Scientist: The target is a DUF7878 domain-containing protein from Robertmurraya, possibly just one domain of it: MNPLRLEFKLHKYISVDRKLIKQRNGKLLVDIQGDFEMYIHNKCFFKEPSLALLELGVALTKWDRVRDFTYYTIEHDEREGPLLTFNNKGEKGWRLFSIWQLFESEDSLSIEMITTEVESFLQDLDEELVNTYGFNIEGFLNRKIGFFGI

The starting nanobody, numbered sequentially along its chain, is: QVQLQESGGGLVQAGGSLRLSCTASGRNFNRYHMGWFRQAPGKEREFVATVTAREGITDYADSVKGRFTISRDNAKNTVYLQMNSLKPEDTAVYYCAASPLSNMRNRSNIDYWGQGTQVTVSS

Co-folded model of the target and the binder:
């Protein structure tokens, strides 16, 4: 069983402007929020009750799966550090870090464990975005050809 | 969007048994942790049992440990609550619950609720 688990819940009760949705407007990166929780070996490593889930999803989509991943959110001062990193430590494996982590991650996760869970998270997020807002991450990034039919 | 439908409630004598079922319709049942809550008249809805989506790890309220067993069948999109050695204090409406977040003891994490099924335990 993969020791890494990403869980999330979109905040569906918070009104997001329908005009912005139709436009695939960049403000949606901030406006589409939800609960995010990361577990390592069933222990909560990082938990944020109001995270910009579309922003995180876009960042993970753009990650090349090879180099270190570093995520800063627009909603937080970058000078305090990243909200989430995946750092390659060579033969020791990959380390996870967050400025709000609840414990120190061990350098024992493989890239395959991380990428498998990231792809599962992105697939689930796409399904929730389509069900809630009518677009997935690819559709958001390609906004000229999506919602408006132009 | 998930819809939850409970069945199996009814009237039973103290010491008896019932099995509740909850069938989920909609997408991706395997992403949801499943559980049962109950609400007696005039009381708040309380946690009863949960089973995790991937590992099948179970957890129970202290008041039902050893008497109730939760299980899930992912092929049928169904979760079960086997209730044995029933007591009058088990009388309540039982609600199926689903959450994408693993701490199901926290009711605010619950995404979906069933409509409830009445369980009445006579003395």
């Amino acid at each position: 069983m993969n020791p890494l688990r990403l869980e999330f819940k979109l905040h569906k009760y918070i009104s997001v402007d329908r005009k912005l949705i139709k436009q695939r407007n960049g403000k949606l990166l901030v406006d589409i929020q939800g609960d995010f929780e990361m577990y390592i070996h069933n222990k909560c490593f990082f938990k944020e009750p109001s995270l910009a889930l579309l922003e995180l999803g876009v960042a993970l989509t753009k990650w090349d799966r090879v180099r270190d991943f570093t995520y800063y959110t627009i909603e937080h001062d970058e000078r305090e550090g990243p909200l989430l990193t995946f750092n390659n430590k060579g033969e020791k494996g990959w380390r996870l870090f967050s400025i709000w982590q609840l414990f120190e991650s061990e350098d024992s996760l493989s890239i395959e464990m991380i990428t498998t869970e990231v792809e599962s998270f992105l697939q689930d997020l796409d399904e929730e975005l389509v069900n809630t807002y009518g677009f997935n991450i690819e559709g958001f990034l390609n906004r000229k050809i999506g919602f408006f039919g132009i | 969007q998930v819809q939850l439908q409970e069945s199996g409630g009814g009237l039973v004598q103290a010491g008896g048994s019932l099995r509740l079922s909850c069938t989920a319709s909609g997408r991706n049942f395997n992403r949801y942790h499943m559980g049962w809550f109950r609400q007696a008249p005039g009381k708040e809805r309380e946690f009863v049992a949960t089973v995790t989506a991937r590992e099948g790890i179970t957890d129970y309220a202290d008041s039902v440990k050893g008497r109730f067993t939760i299980s899930r069948d992912n092929a049928k999109n169904t979760v079960y609550l086997q209730m044995n050695s029933l007591k009058p204090e088990d009388t309540a409406v039982y609600y199926c619950a689903a959450s994408p977040l693993s701490n199901m003891r926290n009711r605010s994490n619950i995404d979906y609720w069933g409509q409830g099924t009445q369980v009445t335990v006579s003395s």

Colleague: All structures and binding effects here come from computation, not measurement.

Scientist: The first trial is p.Arg27Gln/p.Tyr32Leu in the nanobody's CDR1. These residues only graze target Asn131 and Glu128, respectively. What happens?

Colleague: It ranks far lower, with no reliable pose. Such light contacts don't explain that, and neither mutation is tested alone.

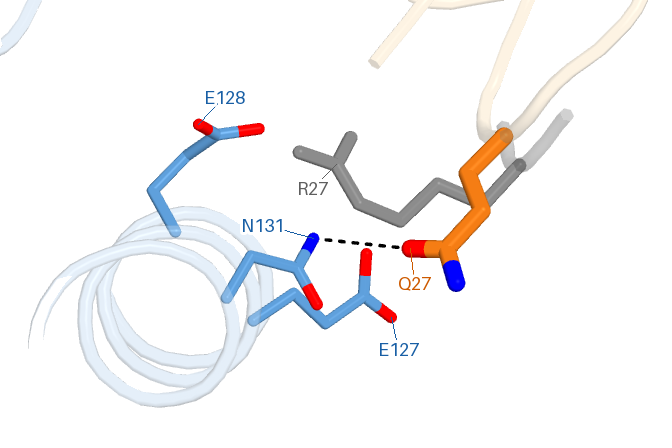
Position 27 in p.Arg27Gln, with the old side chain gray, the new one orange, and target Glu127, Glu128 and Asn131 blue. In every panel, a dashed line is a polar contact in that particular model; some don't hold up in repeat predictions, and the text doesn't count them.

Scientist: What about p.Arg54Ile/p.Ile110Leu/p.Tyr112Pro? Arg54 in CDR2 forms a salt bridge with target Glu117, while the two CDR3 residues brush target Lys9 and Lys12.

Colleague: That is predicted to destabilize the complex severely, leaving its geometry uncertain. Isoleucine cannot pair with glutamate, though proline might also distort CDR3.

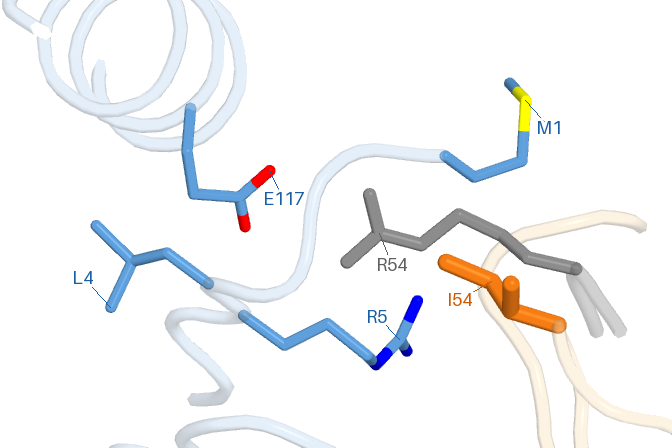
p.Arg54Ile beside target Arg5 and Glu117.

Scientist: Next is p.Arg31His/p.Leu101Asp/p.Tyr112Gln. Arg31 lies against target Phe8, Asp124 and Glu128, pairing with Glu128's charge. Leu101 rests on target Glu7, Phe8, Lys9, Asp35 and Glu37, and Tyr112 skims Lys12.

Colleague: It ranks far below the parent sequence, without a dependable pose. Histidine lacks arginine's reach, and aspartate would face three target acids; either could contribute.

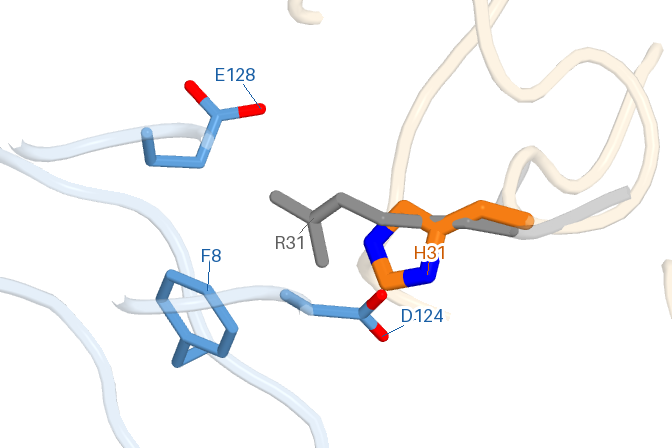
p.Arg31His overlaid on the parent pose, near target Phe8, Asp124 and Glu128.

Scientist: And p.Leu101Thr/p.Ser102Ala/p.Asp111Thr in CDR3? Besides Leu101's packing, Ser102 hydrogen-bonds to target Glu7 and Tyr39, and Asp111 forms a salt bridge with target Lys9.

Colleague: The ranking falls sharply, and no convincing arrangement emerges. Hydrophobic bulk, a hydroxyl and a charge disappear together, so I can't separate their effects.

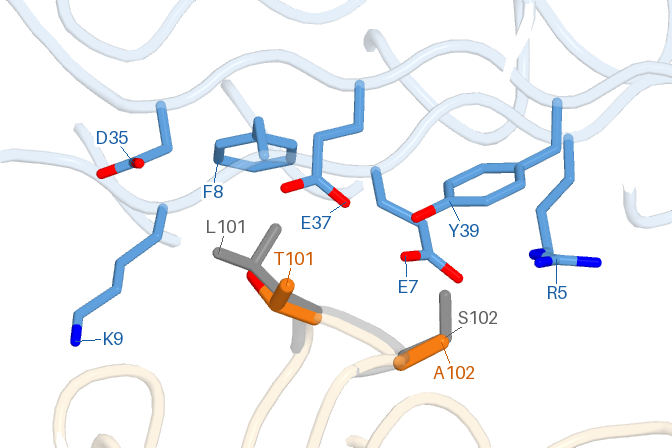
p.Leu101Thr/p.Ser102Ala overlaid on the parent pose, near target Glu7, Lys9 and Tyr39.

Scientist: How does p.Asp111Asn fare alone, at that same bridge to target Lys9?

Colleague: It is predicted to destabilize the complex greatly, with no trustworthy pose. Asparagine is nearly the same size but neutral, suggesting that the negative charge matters.

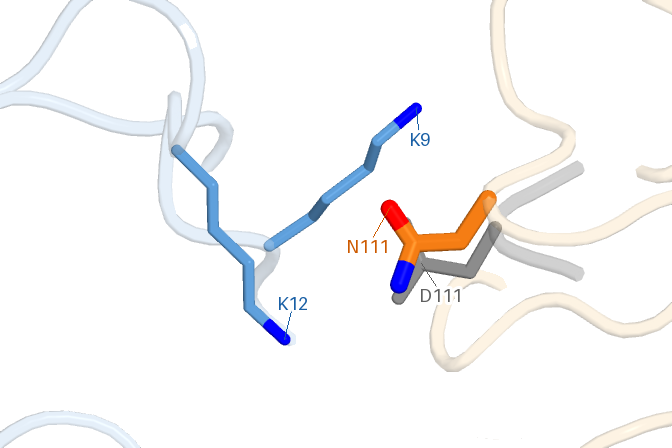
p.Asp111Asn beside target Lys9 and Lys12.

Scientist: Take p.Ser102Leu/p.Ile110Met. Ser102 bonds to target Glu7 and Tyr39, whereas Ile110 hardly reaches Lys9.

Colleague: This pair ranks much lower and cannot be placed reliably. Leucine, like alanine, lacks serine's hydroxyl, a plausible cause, although neither replacement is isolated.

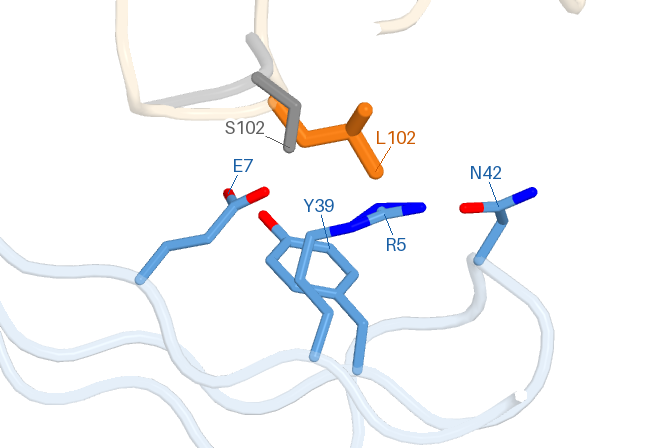
p.Ser102Leu beside target Arg5, Glu7 and Tyr39.

Scientist: What does p.Asn103Asp do? That CDR3 asparagine has no lasting target contact.

Colleague: It is predicted to stabilize the complex and joins the parent sequence. The aspartate has no steady partner in this model either, so contacts don't explain the gain.

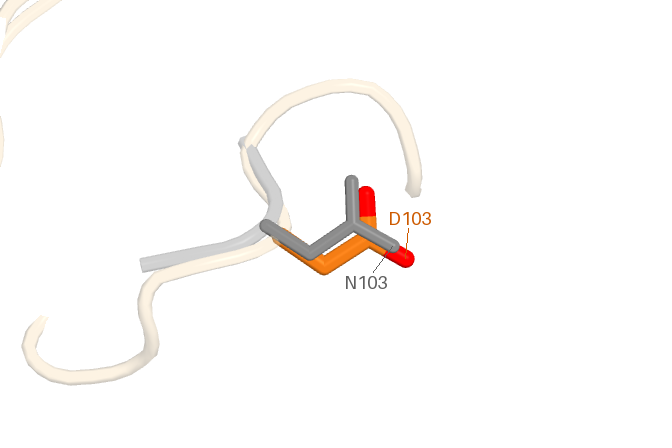
p.Asn103Asp, with no target residue close enough to draw.

Scientist: In CDR2, Ile57 just grazes target Asn42. How about p.Ile57Thr?

Colleague: The ranking is essentially unchanged, so isoleucine stays. Threonine loses that touch, while nanobody Arg54 settles against target Arg5. Isoleucine probably contributes little here.

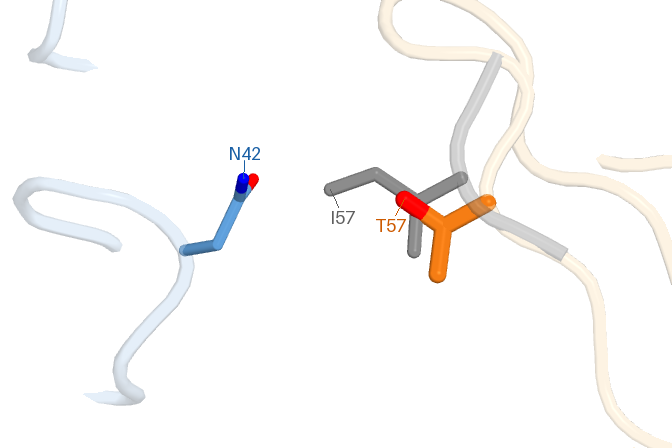
p.Ile57Thr beside target Asn42.

Scientist: Then comes p.Arg31Lys. In the parent sequence, Arg31 hydrogen-bonds to the backbone of target Phe8, alongside its packing and Glu128 bridge.

Colleague: That ranks lower. Lysine instead bonds to target Ser120 and pairs with Asp124, and nanobody Asn28 loses its hydrogen bond to Asp124. Charge alone seems insufficient: arginine's broad guanidinium group can link the target's strand and helix.

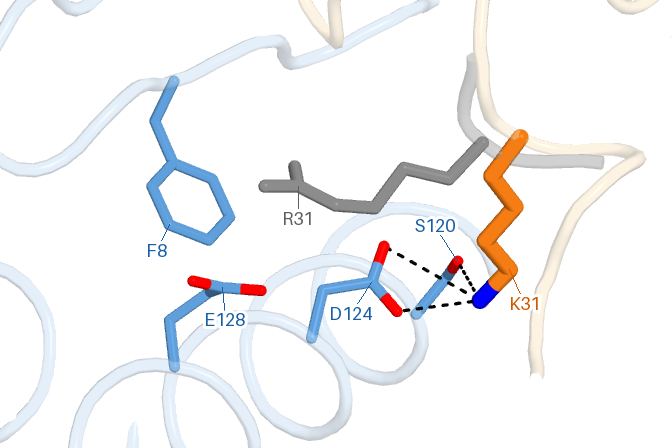
p.Arg31Lys among target Phe8, Ser120, Asp124 and Glu128.

Scientist: And p.Arg27Ser/p.Glu55Leu? Arg27 now brushes target Glu127, while Glu55 in CDR2 lies against target Met1 and hydrogen-bonds to Asn42.

Colleague: The pair is predicted to destabilize the complex. Serine grazes target Asn131, and leucine keeps Met1 but loses Asn42. Nanobody Tyr112 gains a bond to target Lys12, while Asn28 loses its bond to Asp124. The lost polar contacts may outweigh the new one.

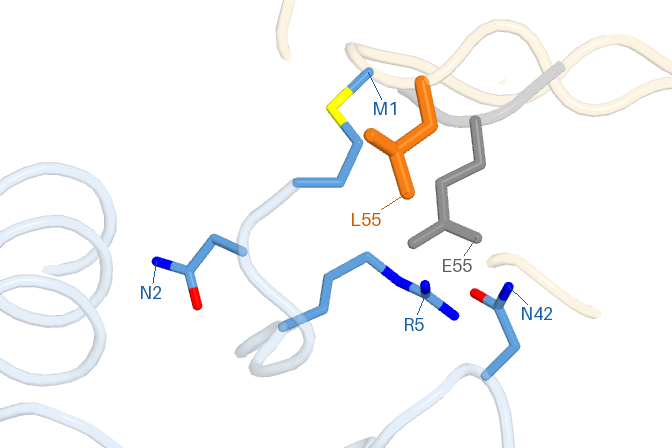
p.Glu55Leu beside target Met1, Arg5 and Asn42.

Scientist: Consider p.Asn28Ser/p.Arg54Val/p.Asn109Trp. Asn28 bonds to target Asp124, Arg54 pairs with Glu117, and Asn109 in CDR3 lightly meets Lys9.

Colleague: It ranks far lower, with its placement unresolved. Valine cannot make the salt bridge, but the shorter serine or bulky tryptophan could also be responsible.

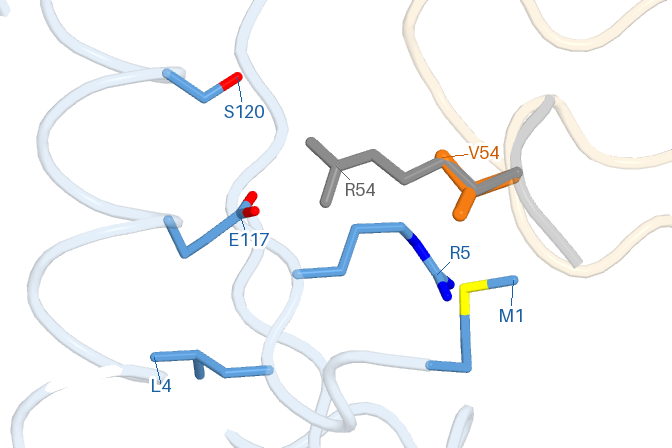
p.Arg54Val overlaid on the parent pose, near target Arg5 and Glu117.

Scientist: What about p.Arg31Phe/p.Leu101Pro? Both original residues touch target Phe8, with Arg31 also reaching Glu128 and Leu101 covering the neighboring strand surface.

Colleague: They are predicted to destabilize the complex heavily, and no credible pose results. Phenylalanine lacks arginine's charge and hydrogen-bond donors, while proline constrains the backbone. Either might be costly.

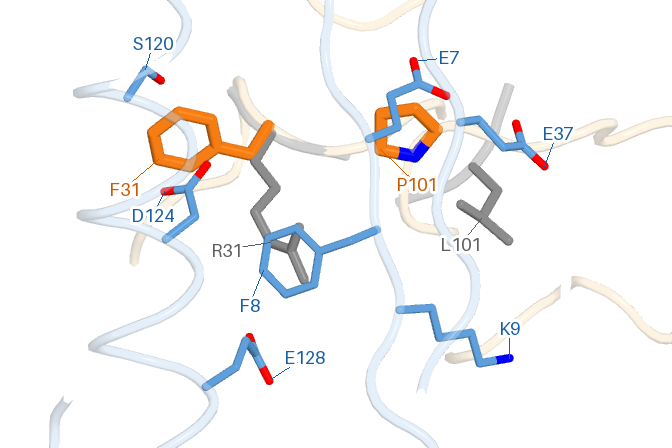
p.Arg31Phe/p.Leu101Pro overlaid on the parent pose, near target Phe8, Glu37 and Glu128.

Scientist: Now p.Gly56Asp/p.Ile57Tyr in CDR2. Gly56 has no steady partner, and Ile57 skims target Asn42.

Colleague: This ranks higher and becomes the parent sequence. Tyrosine lies against Asn42, while aspartate brushes target Asn2, Arg5 and Asn42. Nanobody Arg54 bonds to the target's Leu4 backbone, though close to the like-charged Arg5. Nanobody Asn28 and Ser108 lose their bonds to Asp124 and Lys9. The ring's broader contact may help, but the mutations aren't separated.

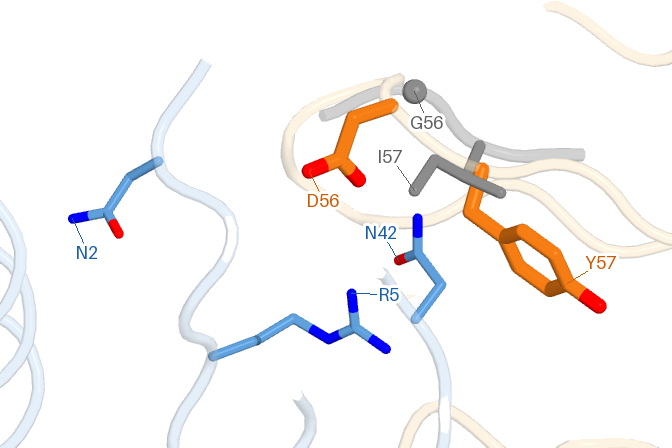
p.Gly56Asp/p.Ile57Tyr near target Asn2, Arg5 and Asn42, with the old binder overlaid on the new pose.

Scientist: Asn28 now hydrogen-bonds to target Glu127. What follows from p.Asn28Phe?

Colleague: A much lower ranking. Phenylalanine makes no lasting target contact, probably because this acidic helix surface suits a hydrogen-bond donor better than a nonpolar ring.

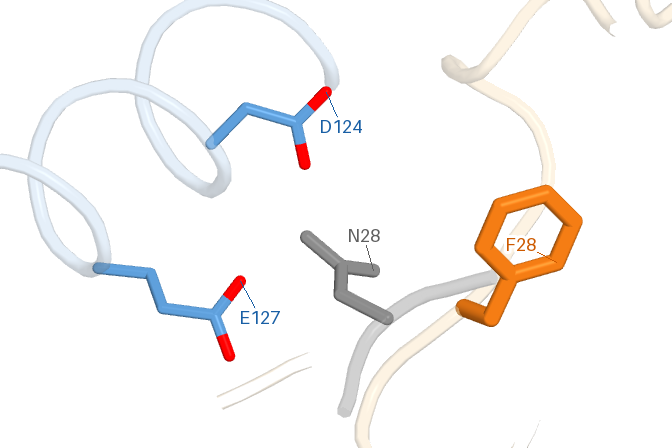
p.Asn28Phe beside target Asp124 and Glu127.

Scientist: And p.Asn28Asp/p.Tyr57Lys/p.Leu101Ile? These residues currently meet target Glu127, Asn42 and the patch around Phe8, respectively.

Colleague: The combination is predicted to destabilize the complex greatly, with no reliable pose. Aspartate could repel Glu127, lysine removes the ring, and isoleucine branches differently from leucine. None can be singled out.

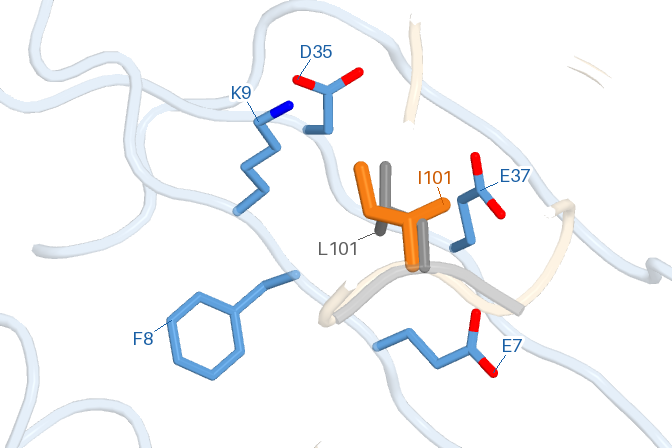
p.Leu101Ile overlaid on the parent pose, near target Glu7, Phe8, Lys9, Asp35 and Glu37.

Scientist: What of p.Arg54Asp? Arg54 pairs with target Glu117, bonds to the Asn2 and Leu4 backbones, and lies against Arg5.

Colleague: It ranks far lower. Aspartate merely grazes Arg5, losing the bridge and both backbone bonds. A long, positive side chain seems important, consistent with the isoleucine and valine variants.

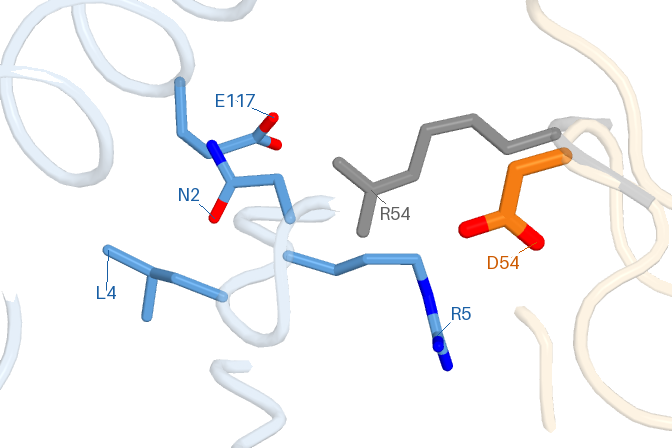
p.Arg54Asp among target Asn2, Leu4, Arg5 and Glu117.

Scientist: How about p.Asn106Asp, at a CDR3 position with no steady target contact?

Colleague: The ranking holds about level, so it isn't adopted. Aspartate finds no partner either, which may explain the indifference.

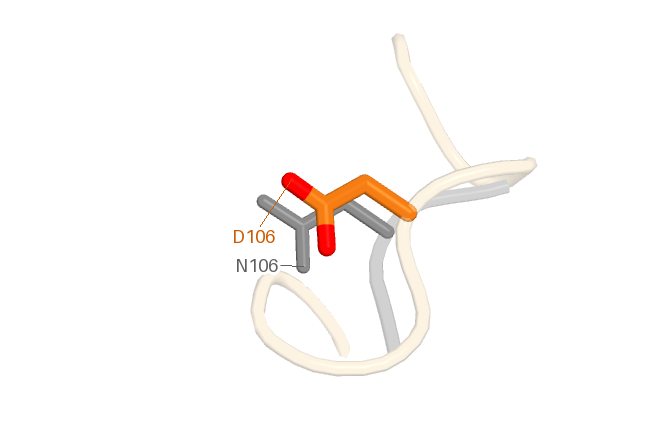
p.Asn106Asp, with no target residue within drawing range.

Scientist: Then there is p.Asp56Gly/p.Asn106Asp/p.Arg107Leu. Asp56 brushes target Asn2, Arg5 and Asn42, and neither CDR3 residue touches the target consistently.

Colleague: It is predicted to stabilize the complex and is carried forward. None of the new residues makes steady contact, but nanobody Glu55 pairs with target Arg5, and both Glu55 and Tyr57 rest against Met1. Arg54 leaves Arg5 and Leu4. Restoring glycine may let CDR2 settle with less repulsion, though position 107 could also contribute. Asp106 alone made little difference.

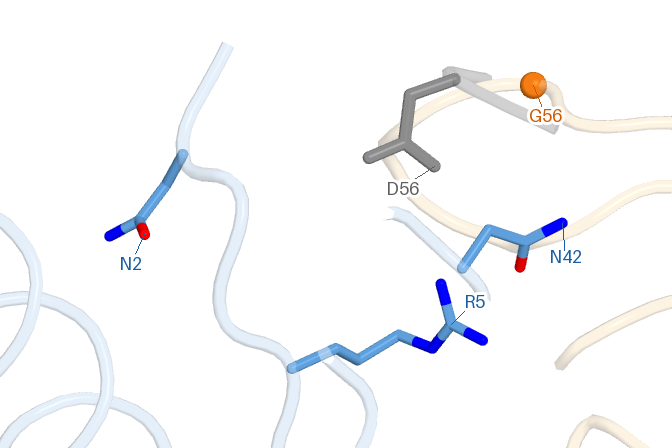
p.Asp56Gly beside target Asn2, Arg5 and Asn42.

Scientist: Which design is best overall?

Colleague: That one, carrying p.Ile57Tyr/p.Asn103Asp/p.Asn106Asp/p.Arg107Leu relative to the start. It ranks far higher than the starting design, with a confidently predicted interface: QVQLQESGGGLVQAGGSLRLSCTASGRNFNRYHMGWFRQAPGKEREFVATVTAREGYTDYADSVKGRFTISRDNAKNTVYLQMNSLKPEDTAVYYCAASPLSDMRDLSNIDYWGQGTQVTVSS

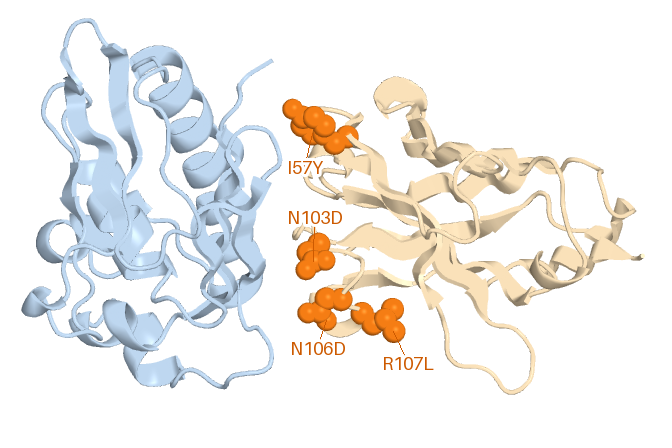
The final complex, with the target pale blue, the nanobody pale orange and changed side chains as orange spheres.

Scientist: So what does this target want from a binder?

Colleague: The predictions favor well-placed charges. Single mutations support arginine at nanobody position 31 for target Phe8 and Glu128, arginine at 54 for Glu117, and aspartate at 111 for Lys9. They also support asparagine at 28, facing the acidic helix, and aspartate at 103, which pairs with target Lys47 in the final model.

Evidence from combined mutations points, less firmly, to nanobody Leu101 on the strand surface, Ser102's hydroxyl for target Glu7 and Tyr39, Glu55 for Arg5, and Tyr57's ring against Met1 and Asn42.

The predictions argue against neutralizing or reversing the key charges, or replacing hydrogen-bonding residues with hydrophobic ones. Even conservative swaps, such as lysine at 31 or asparagine at 111, are predicted to weaken binding.